# Designing a minibinder against an Hsp90 ATPase activator homologue

The surface covered by the starting minibinder combines aromatic side chains, a helix bearing serine, threonine and glutamate, and a flanking acidic loop. It belongs to an Activator of Hsp90 ATPase homologue 1/2-like C-terminal domain-containing protein from unclassified Chloroflexota. All structures and binding outcomes here are computed, not measured.

Target: MAVETKVIERVITIDAPPATVFRLLTDPAQYVRWKGKLAELEPQPGGKFRVEFASTKDIAAGKYVEVIRDRRVVFTWGWEGNEMVPPGSSTVEIDLEPTGSGTRLRLVHRGLPDGAVTSHTEGWDYFLPRLVDVGAGREPREAPEAEAKR

Starting binder: SDFLEEAFKGEGGVILFIFAVRAMREYPGVSPEEIAAKAKEIYRSSPDADDDEIFRRLFAWAEEEERRQ

In silico complex, binder last:
């Protein structure tokens, strides 16, 4: 079996049950609490995955591949209008496992070209802590500039 | 933040914003305004660069700039 060479993997613990985390991943109103401004999410195989960030030029898009309630979400990922990482060109896999009263979330993002791995790694490292915050009932952490102005 | 969102709106997008945020955390001796301006400069001057190259250039600059200030 070939080892994947363009894989991002992160494991985090969220102080919320799997059903709550699953909603943060699949309910548009919950999703935008930690990532993006507008989400169009149809969480079933073949359904739309589309997240608009602050700029209308920044639209992440793909399709759901596999959805197992409270346990697993797999969707394809890319950027509308982007030739390096077009919509559907990479895959995000998220597995949820109960751990005590919380959830262990494992994220794997595969199929990115070499030139996009750092940017998407930094992206997950920015957004996943916000998911942890929201899952725990906290406000999502802000960028350093906003914190300095408080 | 209004500053960061406005600075990168329509240019470089969320990825460039994230690079700037990471640089601000790593190099607190360089002002957020300087980092945002430099990130945009690198992005504008490197139309053929991939994201990794833009990241490396921004962080190399920020490290040197912090030493100077």
């Amino acid at each position: 079996m070939a080892v994947e060479t363009k894989v991002i993997e992160r494991v985090i613990t969220i102080d919320a049950p799997p059903a709550t985390v699953f909603r943060l991943l699949t309910d548009p109103a919950q999703y935008v609490r930690w990532k993006g401004k507008l989400a169009e999410l149809e969480p079933q195989p073949g359904g739309k995955f589309r997240v608009e960030f602050a700029s209308t030029k920044d639209i992440a898009a793909g399709k759901y591949v596999e959805v197992i309630r409270d346990r697993r979400v797999v969707f394809t990922w890319g950027w509308e209008g982007n030739e390096m990482v077009p919509p559907g060109s990479s895959t995000v896999e998220i597995d949820l496992e109960p751990t005590g009263s919380g959830t262990r979330l494992r994220l794997v993002h595969r199929g990115l070209p070499d030139g996009a791995v750092t940017s998407h790694t930094e992206g997950w490292d920015y957004f996943l802590p916000r998911l942890v915050d929201v899952g725990a009932g906290r406000e999502p952490r802000e960028a350093p500039e906003a914190e300095a102005k408080r | 933040s209004d500053f960061l969102e406005e600075a990168f709106k329509g240019e470089g997008g969320v990825i460039l914003f994230i690079f700037a945020v990471r640089a601000m955390r790593e190099y607190p001796g360089v002002s957020p305004e300087e980092i945002a301006a430099k990130a945009k400069e690198i992005y504008r001057s490197s139309p053929d660069a991939d994201d990794d190259e833009i990241f490396r250039r921004l962080f190399a600059w920020a490290e040197e700039e912090e030493r100077r200030q």

Each step makes replacements in the incumbent, the best binder so far, and is judged against it.

## Step 1

What does Leu4→Met + Arg25→Gly do?

Result: By the model, binding is about as likely as before, so the incumbent stays. Binder position 4, in the first helix, moves from target Glu145 to Ala54, while Gly25 gives up target Pro144. Neither original contact appears essential.

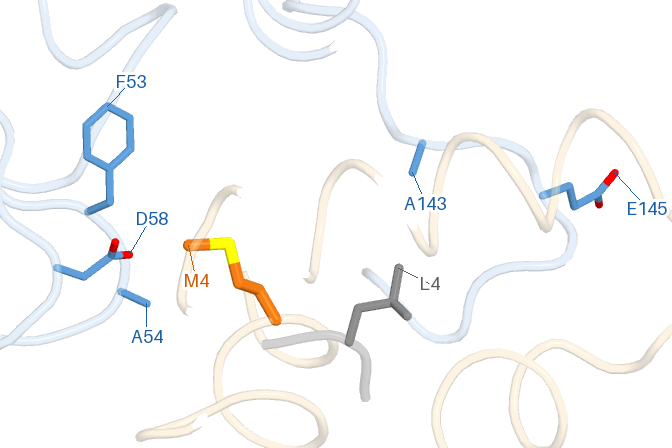
Leu4→Met near target Ala54 and Glu145, with the old side chain gray, the new one orange and target residues blue. In every panel, a dashed line is a polar contact in that particular model; a bond that most other predictions lack is treated as absent in the text.

## Step 2

How does Phe17→Met + Phe55→Tyr fare?

Result: The predicted chance of binding hardly moves, and neither replacement is kept. Met17, in the binder's second helix, still lies against target Tyr126. Tyr55, in the fourth, preserves packing with target Thr118 and Glu122 and adds a hydrogen bond to the latter, without evident gain.

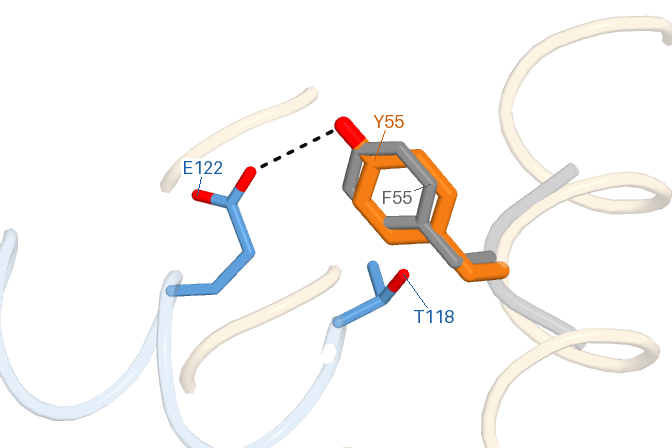
Phe55→Tyr with target Thr118 and Glu122.

## Step 3

What follows from Arg25→Tyr + Asp51→Pro?

Result: The model finds binding less likely. The pose shifts, and binder position 25 trades target Pro144 for Glu147. Pro51 touches target Met84 but cannot reproduce aspartate's hydrogen bond to Ser119, a plausible cost.

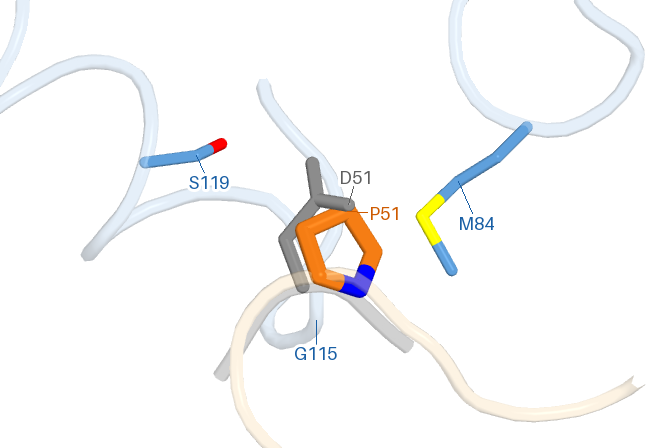
Asp51→Pro with target Met84, Gly115 and Ser119.

## Step 4

What about Arg22→Leu + Arg25→His?

Result: This variant is far less likely to bind, by the model. Binder Leu22 touches target Glu122 and Pro144, but the salt bridge to Glu122 is gone. His25 moves from target Pro144 to Ala143. Since position 25 tolerated glycine, the lost charge pair is the stronger suspect.

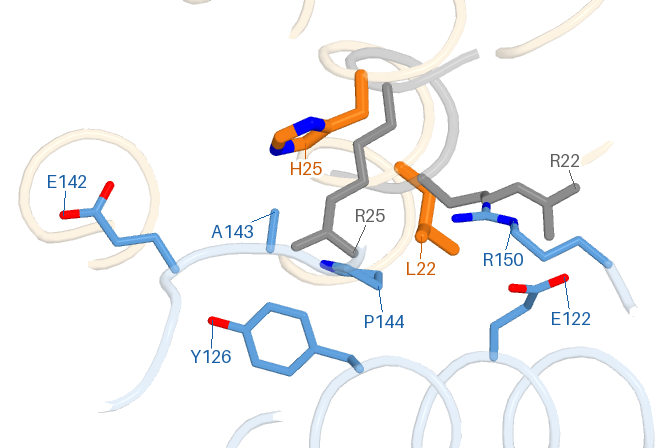
Arg22→Leu + Arg25→His near target Glu122, Ala143 and Pro144.

## Step 5

How does Phe3→Lys + Ile18→His compare?

Result: Binding becomes far less likely in the model, which cannot place the binder with confidence. In the incumbent, Phe3 rests on target Glu145, and Ile18 nestles among target Glu122, Gly123, Tyr126 and Phe127. Polar histidine may suit that largely nonpolar site poorly, though either replacement could be responsible.

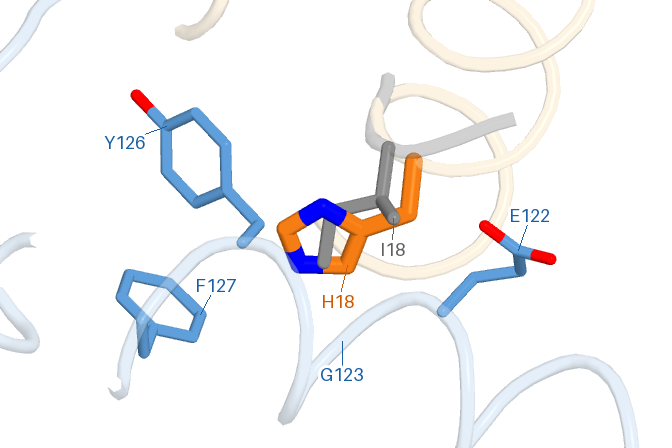
Ile18→His with target Glu122, Gly123, Tyr126 and Phe127.

## Step 6

What comes of Glu5→Met + Val14→Asp?

Result: The model rates binding far less likely. Binder Val14 packs against target Phe53, Asp58, Trp79 and Phe127. Asp14 loses Trp79 and Phe127 and brings negative charge close to Asp58, while binder Ile15 also leaves Trp79. These costs probably outweigh Asp14's new hydrogen bond to the backbone of target Ala54 and Met5's contact with that residue.

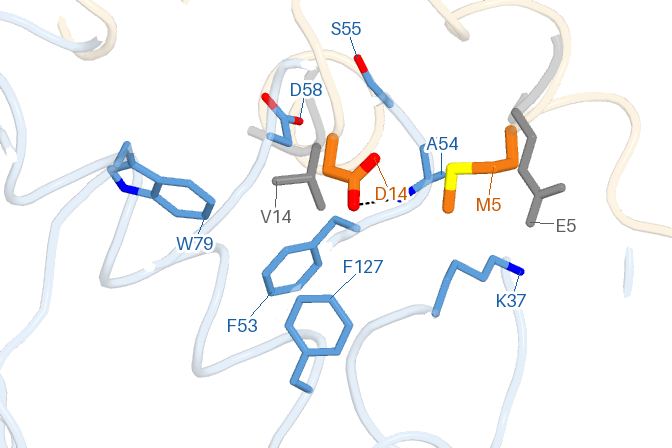
Glu5→Met + Val14→Asp near target Phe53, Ala54, Asp58, Trp79 and Phe127.

## Step 7

What is the effect of Ser1→Lys + Phe3→Tyr?

Result: Predicted binding is about equally likely, leaving the incumbent in place. Both binder positions let go of target Glu145, Tyr3 only grazes target Lys149, and binder Arg25 leaves target Pro144. These peripheral contacts seem dispensable here.

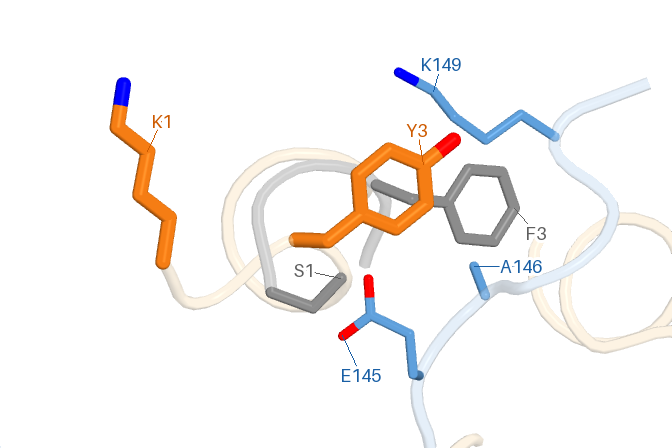
Ser1→Lys + Phe3→Tyr near target Glu145 and Lys149.

## Step 8

Where does Ile18→Val + Asp52→Ala lead?

Result: The design is less likely to bind, by the model. The shorter binder Val18 no longer reaches target Phe127. Ala52, in the fourth helix, merely brushes target Gly115 and Thr118, where aspartate made hydrogen bonds. This step cannot separate the two losses.

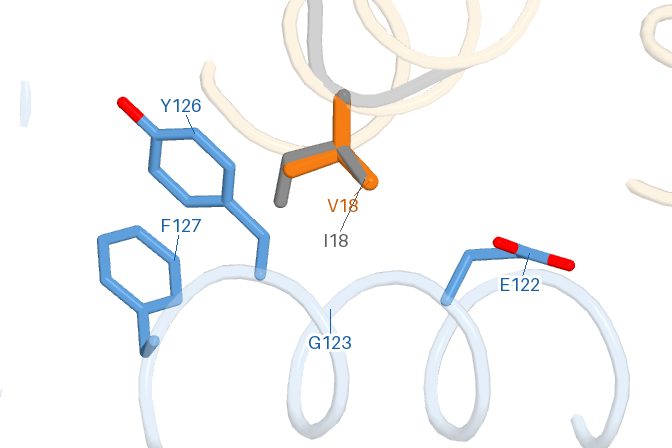
Ile18→Val with target Glu122, Gly123, Tyr126 and Phe127.

## Step 9

How does the model judge Phe19→Gln + Asp51→Tyr?

Result: It considers binding less likely. Binder Phe19 covers target Ser119 and Glu122, whereas Gln19 scarcely reaches Ser119. Tyr51 packs more widely but swaps the hydrogen bond to target Ser119 for one to Asn82. Binder Val21 and Phe55 also lose target Tyr126 and Thr118, respectively, so the new packing may come at the expense of the overall fit.

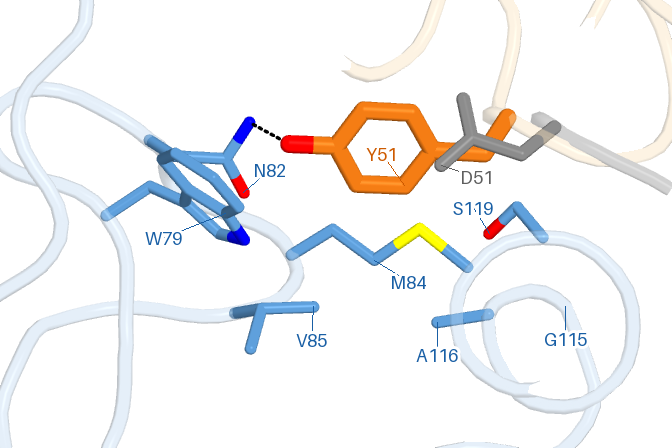
Asp51→Tyr with target Asn82, Met84, Ala116 and Ser119.

## Step 10

What happens with Ser1→Arg + Phe19→Trp?

Result: Modelled binding is far less likely, and no reliable pose emerges. Binder position 1 tolerated a positive charge in step 7, so suspicion falls on Trp19, which may be too bulky against target Ser119 and Glu122.

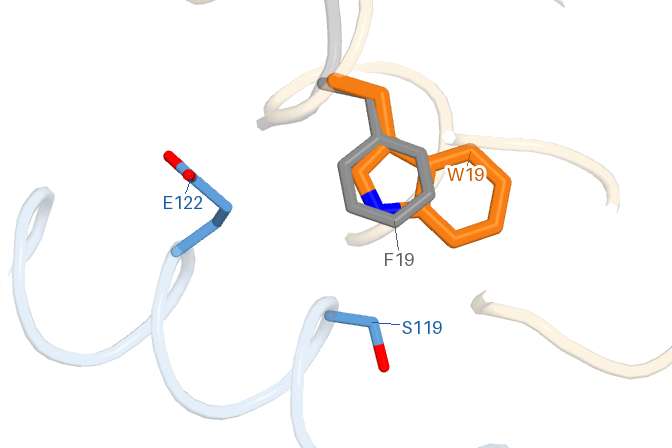
Phe19→Trp with target Ser119 and Glu122.

## Step 11

What does Ile18→His + Phe55→Ala bring?

Result: By the model, the variant is far less likely to bind, with no dependable placement. Sharing this outcome with step 5 strengthens the case against binder His18, although Ala55 also removes the ring that covered target Thr118 and Glu122.

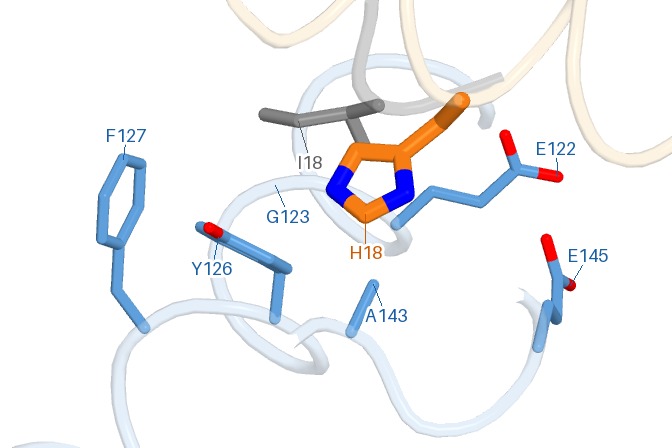
Ile18→His with target Gly123, Tyr126 and Phe127.

## Step 12

How does Ile18→Val + Glu33→Asp perform?

Result: The design is more likely to bind, by the model, and becomes the incumbent. Binder Val18 again loses target Phe127, and Asp33, in the third helix, makes no lasting contact, so these sites do not explain the gain. Elsewhere, binder Leu4 reaches target Ala143, and binder Glu5 and Lys9 reach target Ala54. In hindsight, Ala52 was probably the liability in step 8.

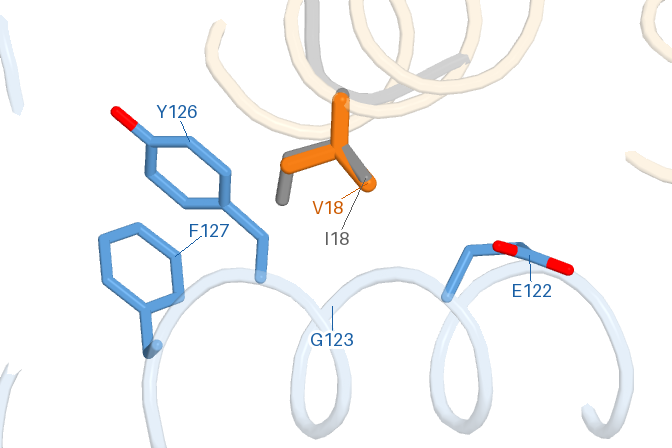
Ile18→Val with target Glu122, Gly123, Tyr126 and Phe127.

## Step 13

What does Arg22→Val + Asp51→Asn do?

Result: Binding is far less likely in the model, and the incumbent stands. No trustworthy pose is found. Binder Val22 cannot form the salt bridge to target Glu122, echoing step 4, while Asn51 removes the charge beside target Ser119. Either could contribute.

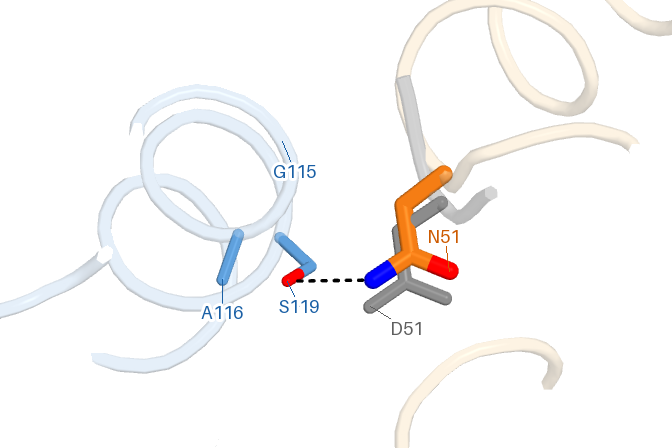
Asp51→Asn with target Gly115, Ala116 and Ser119.

## Step 14

What follows from Val14→Ala + Ile15→Met?

Result: The model makes binding far less likely. Binder Ala14 keeps target Phe53 and Trp79 but no longer packs against Asp58 or Phe127, suggesting an underfilled site. Met15 extends to target His120, while binder Phe19 loses target Glu122 and the first helix loses target Ala54 and Ala143.

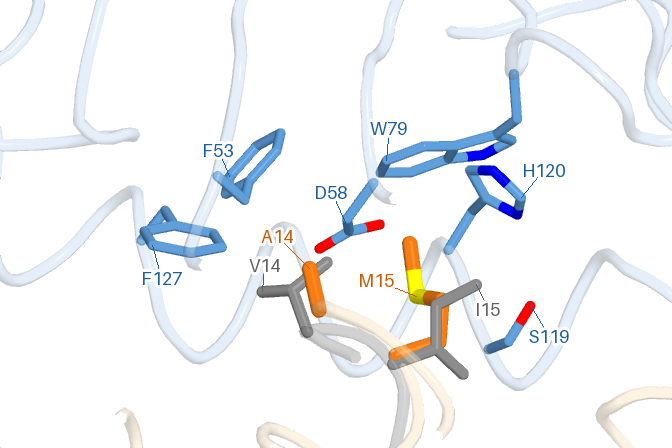
Val14→Ala + Ile15→Met near target Phe53, Trp79, His120 and Phe127.

## Step 15

How does Phe3→Ala + Phe55→Ile fare?

Result: This pair leaves the binder far less likely to bind, by the model. Binder Ala3 loses target Glu145 and Lys149, and neighbouring Leu4 also detaches, despite a new salt bridge from binder Asp2 to target Lys37. Ile55 retains target Thr118 and Glu122. Losing either ring might weaken the interface or the binder's own fold.

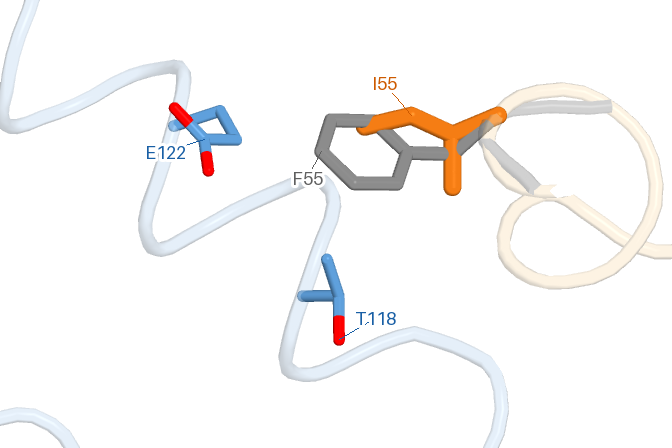
Phe55→Ile with target Thr118 and Glu122.

## Step 16

What comes of Phe3→Trp + Gly10→Glu?

Result: By the model, binding is more likely, and this design becomes the incumbent. Binder Trp3 keeps target Glu145 but leaves Lys149. In the binder's loop, Gly10 only skimmed target Ser55, whereas Glu10 forms a salt bridge with Lys57. Binder Glu5 now pairs with target Lys37, and binder Lys9 gains a backbone hydrogen bond to target Ser55. Better charge matching is a plausible explanation, though neither replacement is tested alone.

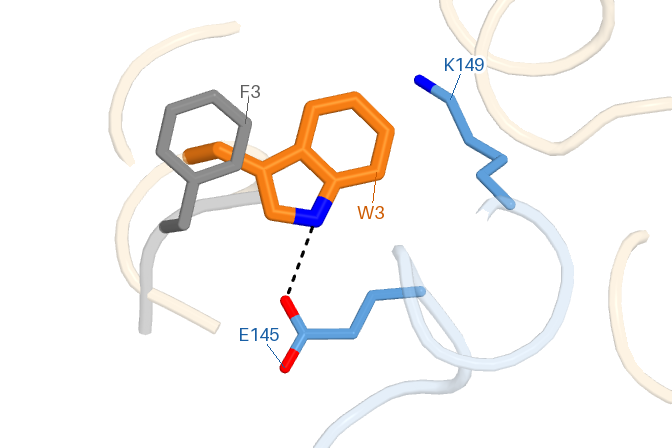
Phe3→Trp with target Glu145 and Lys149.

## The best design and what the target wants

The best design carries Phe3→Trp + Gly10→Glu + Ile18→Val + Glu33→Asp. By the model, it is far more likely to bind than the start, with a confidently predicted interface in which binder Asp33 now forms a salt bridge with target Lys149.

Final binder: SDWLEEAFKEEGGVILFVFAVRAMREYPGVSPDEIAAKAKEIYRSSPDADDDEIFRRLFAWAEEEERRQ

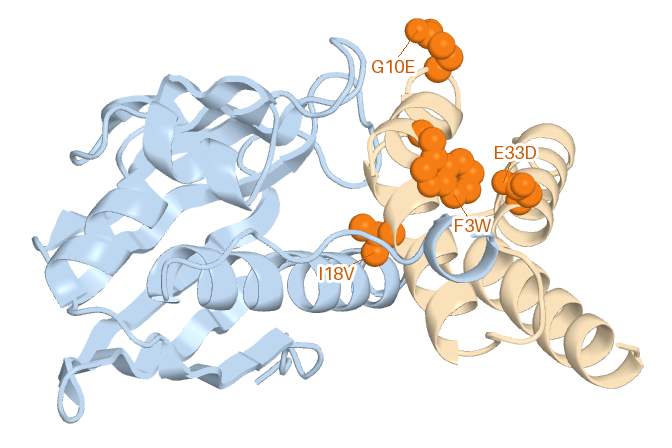
The final complex, with the target pale blue, the binder pale orange and side chains that differ from the start as orange spheres.

Because replacements come in pairs, individual preferences remain inferences. The predictions favor a nonpolar face on the binder's second helix: Val14 and Ile15 against target Trp79, valine or isoleucine at 18 against target Gly123 and Tyr126, and Phe19 over target Ser119.

Around it, they favor binder Arg22 paired with target Glu122, binder Asp51 and Asp52 hydrogen bonding to target Ser119 and Thr118, and aromatic rings at binder positions 3 and 55. Acidic residues at binder positions 5, 10 and 33 complement target Lys37, Lys57 and Lys149.

The predictions argue against aspartate or alanine at binder position 14, histidine at 18, glutamine or tryptophan at 19, and removing the charge at 22, 51 or 52.